# Designing a nanobody against FDXACB1

Our target was human ferredoxin-fold anticodon-binding domain-containing protein 1 (FDXACB1).

Target sequence: LYPPCYVHDVSFWIDQKKGFDELEFHTVARAVSQDTIISIQFLSRFQHPKTQQVSLCYRLTYQTCDKALTQQQVASMQSQFRKEIQQHLYVIPR

Starting nanobody, numbered sequentially along the chain: QVQLQESGGGLVQPGGSLRLSCAASGFTFSSYAMYWVRQAPEKGLEWVSTISSSGSTIYYKDSVKGRFTVSRDNAKNTLYLQMNSLKPEDAAQYYCARDTYTYTYEGSVRTATWSFDYRGQGTQVTVSS

Here is the predicted structure of the unmutated complex.
Amino acid sequence: LYPPCYVHDVSFWIDQKKGFDELEFHTVARAVSQDTIISIQFLSRFQHPKTQQVSLCYRLTYQTCDKALTQQQVASMQSQFRKEIQQHLYVIPR
Amino acid sequence: QVQLQESGGGLVQPGGSLRLSCAASGFTFSSYAMYWVRQAPEKGLEWVSTISSSGSTIYYKDSVKGRFTVSRDNAKNTLYLQMNSLKPEDAAQYYCARDTYTYTYEGSVRTATWSFDYRGQGTQVTVSS
């Protein structure tokens, strides 16, 4: 059987004064998911025309090779990840 | 050239403590998240702990949480692992590692995949009564 693969996007506004640390973003993703995120794709950057705020959008792919993940397990990991990036990267989820 | 040199391992009784060190050179240590990984005989490499570049974000494998403490001193280019309440299942060769990312591009989409970059000899932790 082929293990299921789950894809979730995350978008957030960054703190332009502090900047966005993409390596830290990767670190948080790997730690929170206990290495079940197998890839992270940068999809887009958007700058709001009125406020000049910048948001980034990433796509996370969850899969394991030795046990099946459930949609509920992945949703829990994604929820925790969104919480952790607010705390450590000073971003505001969209 | 990236160099990582682990030390501090040894033989202890169950319940004992050890403090591992990792001396880093050949790269800007303060710019990288660092990891402790371990390998027991006939087992694969196992992630143990992660510490962010600043030291502000720390994660542990569930089985060591509460017993191990990772820290870093960016002025000395040194990573540490304080191991308390050691158990026989903690016996392993311990390595420090940094992330290595491979990026691929398809148009404007950038995909990151990663692996641990470990280059040292490791340091042996043995736990026996």
């Amino acid at each position: 059987l082929y293990p299921p693969c789950y894809v979730h996007d995350v978008s957030f506004w960054i703190d332009q004064k502090k900047g966005f640390d993409e390596l830290e973003f990767h670190t948080v993703a790997r730690a929170v998911s206990q290495d079940t995120i197998i890839s992270i794709q940068f999809l887009s950057r958007f700058q709001h025309p009125k406020t000049q705020q910048v948001s980034l959008c990433y796509r996370l792919t969850y899969q394991t090779c030795d046990k099946a993940l459930t949609q509920q397990q992945v949703a829990s990991m994604q929820s925790q990840f969104r919480k952790e990036i607010q705390q450590h990267l000073y971003v505001i989820p969209r | 050239q990236v160099q990582l040199q682990e030390s501090g391992g040894g033989l202890v009784q169950p319940g004992g403590s050890l403090r591992l060190s990792c001396a880093a050179s050949g790269f800007t240590f303060s710019s990288y998240a660092m990891y402790w990984v371990r390998q027991a005989p006939e087992k694969g490499l196992e992630w143990v702990s992660t510490i962010s570049s600043s030291g502000s974000t720390i994660y542990y494998k569930d089985s060591v949480k509460g017993r191990f403490t990772v820290s870093r001193d960016n002025a000395k280019n040194t990573l540490y692992l304080q191991m308390n309440s050691l158990k026989p299942e903690d016996a392993a060769q311990y390595y420090c590692a940094r992330d290595t990312y491979t990026y691929t591009y398809e148009g404007s989409v950038r995909t990151a995949t990663w692996s641990f970059d470990y280059r040292g000899q490791g340091t042996q932790v043995t736990v026996s009564s």

Nothing was measured at the bench; every structure and every effect on binding was a model's prediction.

## CDR2 and the target's D21 and E24

We began with S52N+S53R in the binder's CDR2, where S52 only grazed target E24 and S53 had no lasting partner. The pair greatly boosted predicted affinity, and this variant became the running best.

N52 now lay against target E24 and hydrogen-bonded to it, while R53 formed salt bridges with target D21 and E24. Binder T57 lost its bond to E24, but the framework gained contacts: W47 with target D35, and the backbones of Y60 and D62 with target Q34. A longer hydrogen-bond donor and a positive charge both plausibly suited this acidic patch, though this variant could not tell their effects apart.

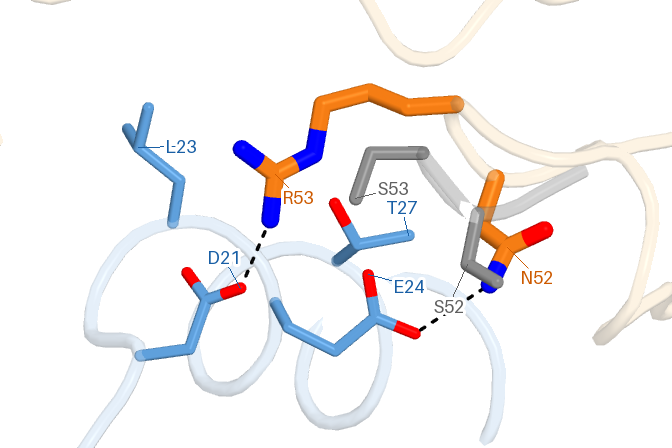
S52N+S53R beside target D21, L23, E24 and T27, with old side chains in gray, new ones in orange and target residues in blue. Throughout, dashed lines are the polar contacts of just the one model drawn; the discussion ignores those that don't recur across predictions.

Next came R53S+S54G, which replaced the arginine paired with target D21 and E24, along with a serine that had no regular contact. In the model, the complex formed about as readily, so the running best stood. Neither new residue engaged the target, but binder T57 regained its bond to E24, and binder Y59 gained one to target H88. Those bonds may have compensated, or N52 may have supplied most of the earlier gain.

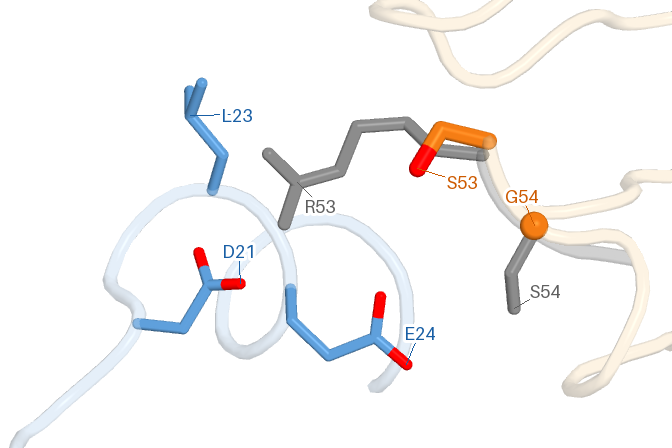
R53S+S54G with target D21, L23 and E24.

What about S54G alone, at that unengaged serine? The binder bearing it was predicted to perform like the running best, and it was not kept. Glycine found no partner either. Binder Y59 gained a hydrogen bond to target H88, while binder Y35 came away from target R30. The side chain at position 54 seemed to matter little.

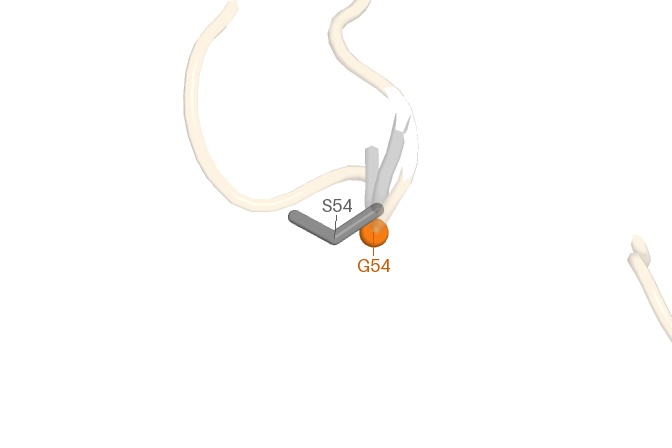
S54G, with no target residue near enough to draw.

## CDR3 and the target's helices

D117Q changed a CDR3 aspartate that made no sustained contact with the target. With this substitution, the complex was expected to be slightly more stable, and the variant became the running best. Q117 made no such contact either, so although a negative charge had gone, the contacts did not explain the gain.

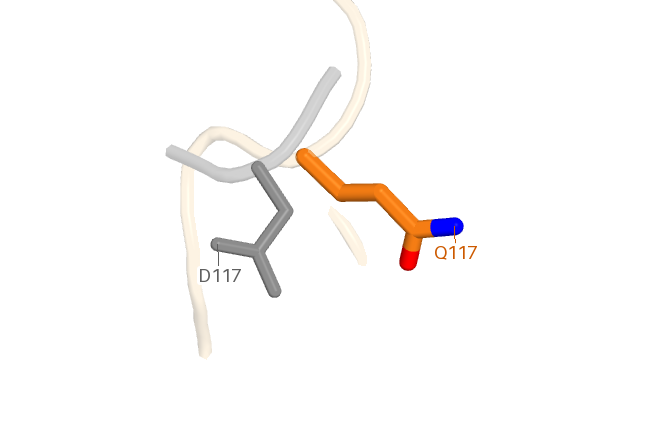
D117Q, with no target residue within drawing range.

Y59R+D99M+R110S spanned CDR2 and CDR3. Binder Y59 rested on the target's helical residues V28, A31, V32 and E84, hydrogen-bonding to E84. Binder D99 formed a salt bridge with target R30. Binder R110 formed another with target E22, and also lay against target F42, bonding to it backbone to backbone.

Together, these substitutions severely compromised predicted affinity and were dropped. The model could no longer place the binder reliably, leaving no new contacts to interpret. Putting a charge on a largely hydrophobic patch while removing complementary charges elsewhere was probably too much, but we could not single out a culprit.

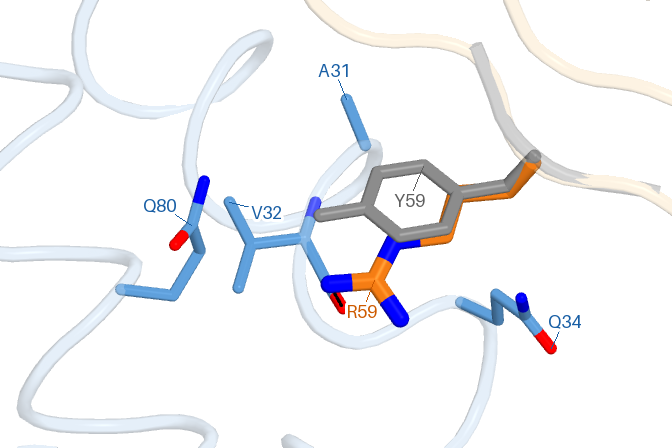
Y59R near target A31, V32, Q34 and Q80, with the old binder superimposed on the new pose.

## CDR2 and the adjoining framework

In N52S+R53S+K61E, the outgoing N52 hydrogen-bonded to target E24, R53 by now paired only with target D21, and framework K61 just brushed target Q34. The modelled complex formed far less readily, and the variant was set aside. Again, no dependable binding arrangement emerged. Undoing the first substitutions may have cost their benefit, and a glutamate in the neighbourhood of target D35 may have added repulsion.

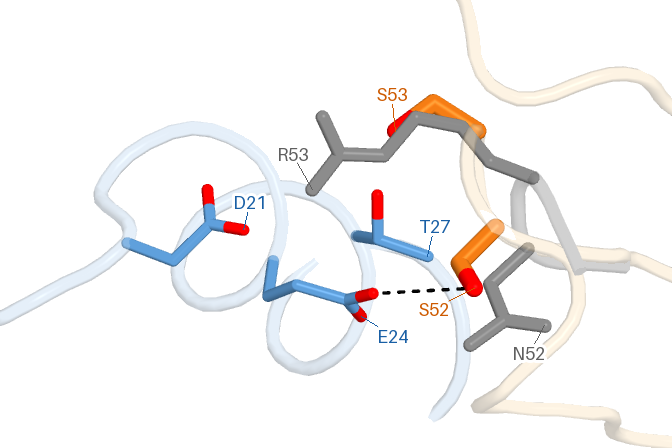
N52S+R53S with target D21, E24 and T27.

R53S+S54G then came up again, now alongside Q117, removing the salt bridge to target D21 and the idle serine side chain. This binder probably underperformed the running best in the prediction, and it was not carried forward. Neither S53 nor G54 held on to the target. This time no hydrogen bonds appeared elsewhere, which might account for the uncertain difference from the earlier result.

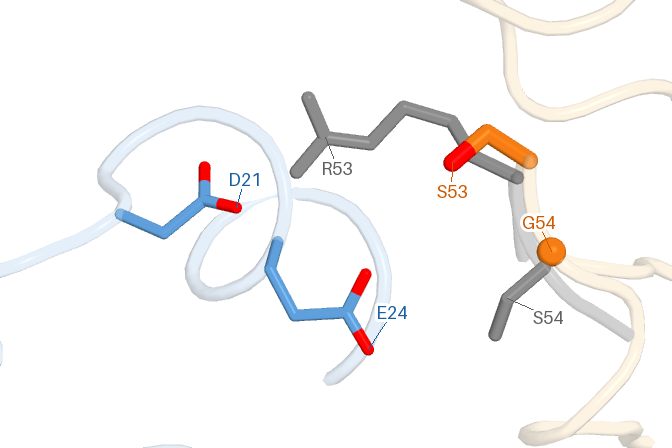
R53S+S54G beside target D21 and E24.

R53S+S54G+S56D took away the same bridge to target D21 and also replaced S56, which, like S54, had no consistent partner. With these substitutions, the complex was expected to be far less stable, so the running best held.

None of the new residues made a lasting contact. Binder N52 lost its hydrogen bond to target E24, and binder Y59 slipped off target V28. Since only S56D distinguished this variant from the previous one, the aspartate likely caused the additional loss, perhaps by making the loop more negative opposite an acidic surface.

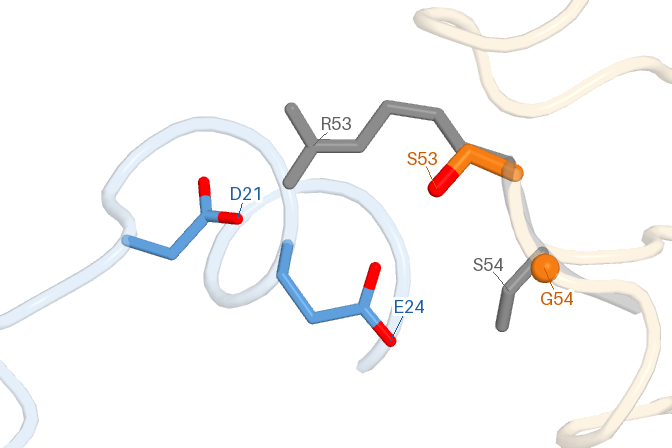
The R53S+S54G portion of the variant, with target D21 and E24.

## Around the target's R30, Q34 and D35

R53S+S54G+T100V+F116Y combined the same CDR2 pair with changes in CDR3. Beforehand, R53 paired with target D21, S54 and T100 had no stable contacts, and F116 only skimmed target R30. The combination slightly boosted predicted affinity and became the running best.

Y116 hydrogen-bonded to target D35, and binder T57 recovered its bond to target E24, while S53, G54 and V100 stayed unengaged. Tyrosine keeps phenylalanine's ring and adds a hydroxyl that can donate to a carboxylate. That made F116Y an attractive explanation, but it was never separated from T100V.

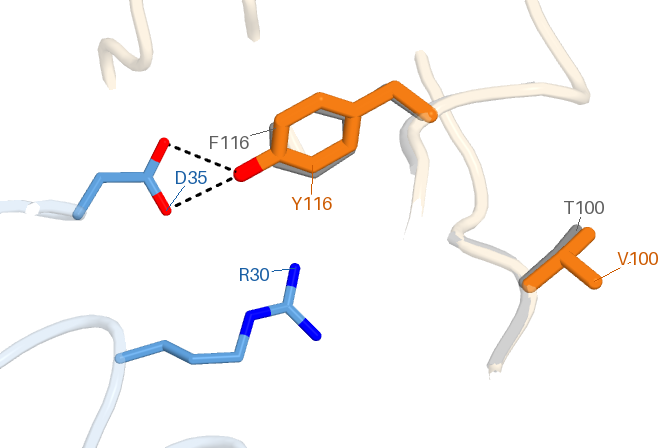
T100V+F116Y with target R30 and D35.

V100I then lengthened a side chain that had no settled contact with the target. The complex was predicted to form as readily as before, and valine stayed. Isoleucine found no partner either, so its extra carbon apparently offered the interface nothing.

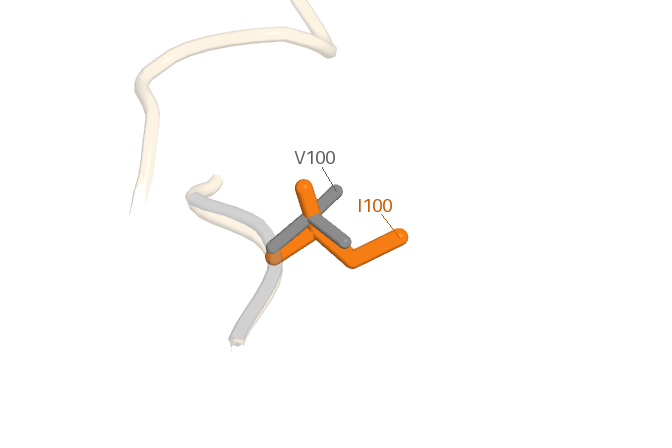
V100I, with no target residue close enough to show.

S31R+K61A changed an unengaged CDR1 serine and the framework lysine that lightly touched target Q34. In the model, this binder performed like the running best, and it was not adopted. R31 picked up no regular contact, A61 still grazed Q34, and binder D62 lost a hydrogen bond to Q34. Both substituted positions appeared peripheral.

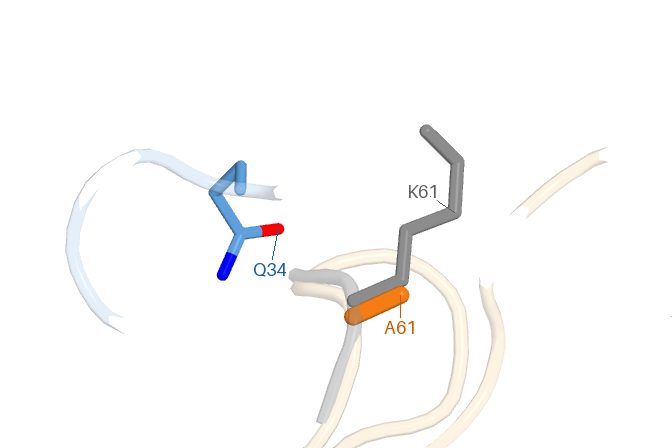
K61A beside target Q34.

## The target's strand and neighbouring helix

In S53R+K61A+V109Y, the original S53 had no partner, K61 brushed target Q34, and V109 sat against Q41 and L43 on the target's strand. With these substitutions, the complex was expected to be about as stable as before, leaving the running best in place.

R53 restored the salt bridge to target D21, A61 kept a faint contact with Q34, and Y109 covered the same residues as valine. Binder D62 again lost a bond to Q34. The strand seemed to accommodate a larger side chain here, although small gains and losses could have cancelled.

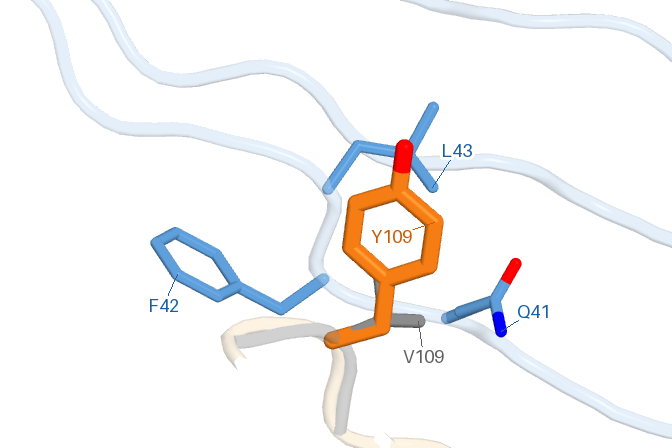
V109Y with target Q41, F42 and L43.

Nearby in CDR3, T111L replaced a threonine that leaned on target Q41 and hydrogen-bonded to it. The substitution compromised predicted affinity and was not kept.

Leucine touched target S39 and Q41, but its side chain could not form a hydrogen bond. Binder Y116 also lost its bond to target D35, although binder D99 settled against target R30. The likely lesson was that added hydrophobic bulk could not replace a well-placed hydroxyl on this polar stretch.

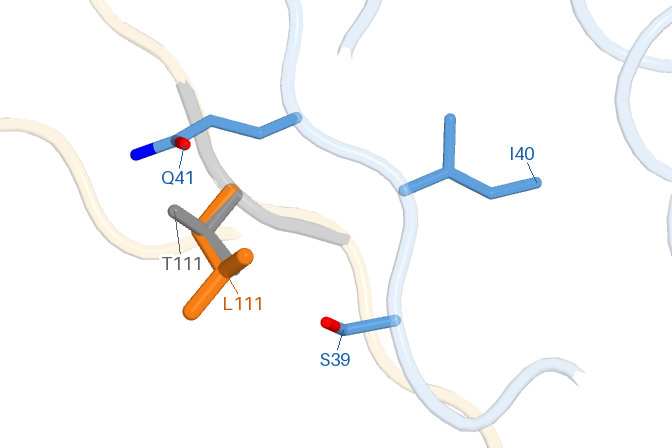
T111L with target S39, I40 and Q41.

A33V+K61A altered residues with only glancing contacts: CDR1's A33 with T27 on the target's helix, and K61 with target Q34. The modelled complex formed about as readily, and the running best remained. The new side chains touched the same partners just as lightly. Binder N52 and T57 lost their bonds to target E24, and T57 left target H88. The contacts did not explain why those losses cost so little.

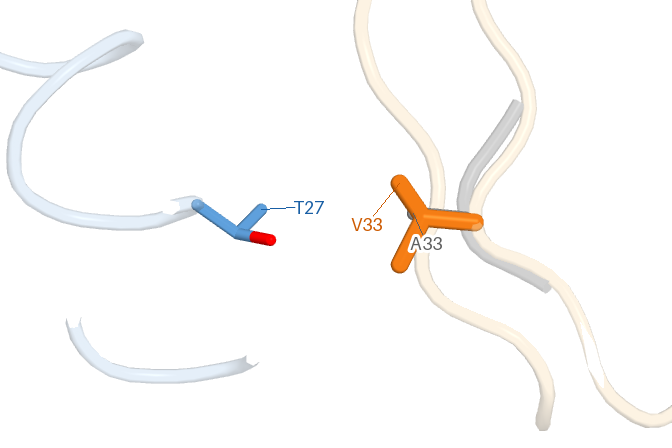
A33V beside target T27.

## The whole interface

The best design overall came from the ninth variant. It differed from the start by S52N+S54G+T100V+F116Y+D117Q and was predicted to bind far better, with a confidently modelled interface.

Final sequence: QVQLQESGGGLVQPGGSLRLSCAASGFTFSSYAMYWVRQAPEKGLEWVSTINSGGSTIYYKDSVKGRFTVSRDNAKNTLYLQMNSLKPEDAAQYYCARDVYTYTYEGSVRTATWSYQYRGQGTQVTVSS

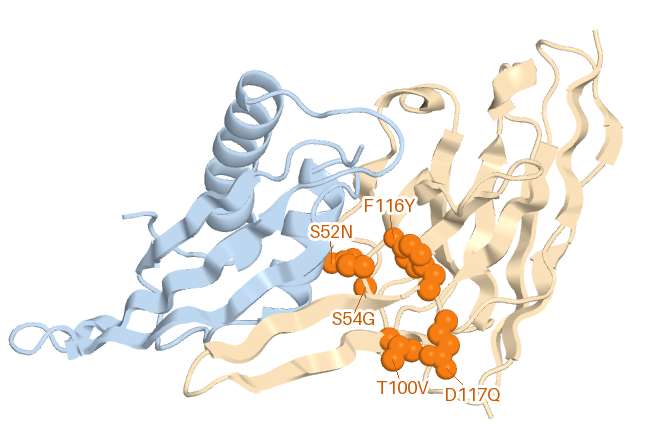
The whole final complex, with the target in pale blue, the binder in pale orange and side chains that differ from the start as orange spheres.

So what did this target want? Along its strand, the predictions favored a CDR3 that paired backbone to backbone, binder R110 with target F42 and binder A112 with target I40. They preferred hydrogen-bonding threonine to leucine at position 111, while accepting valine or tyrosine at 109.

The favored designs also kept a broad aromatic surface: binder Y59 over target V28, A31 and V32, binder Y101 and Y103 around target H26, and binder W114 between target R30 and the strand. Binder D99 and R110 complemented the charges of target R30 and E22. None of these binder residues was tested alone.

The predicted gains came mostly with neutral polar groups: asparagine at 52 facing target E24, tyrosine at 116 facing target D35, each introduced with other substitutions, and glutamine at 117. Arginine at 53 was dispensable in the final setting. The predictions argued against adding an acid at 56, combining a return to the starting CDR2 with glutamate at 61, and stripping away Y59, D99 and R110 together.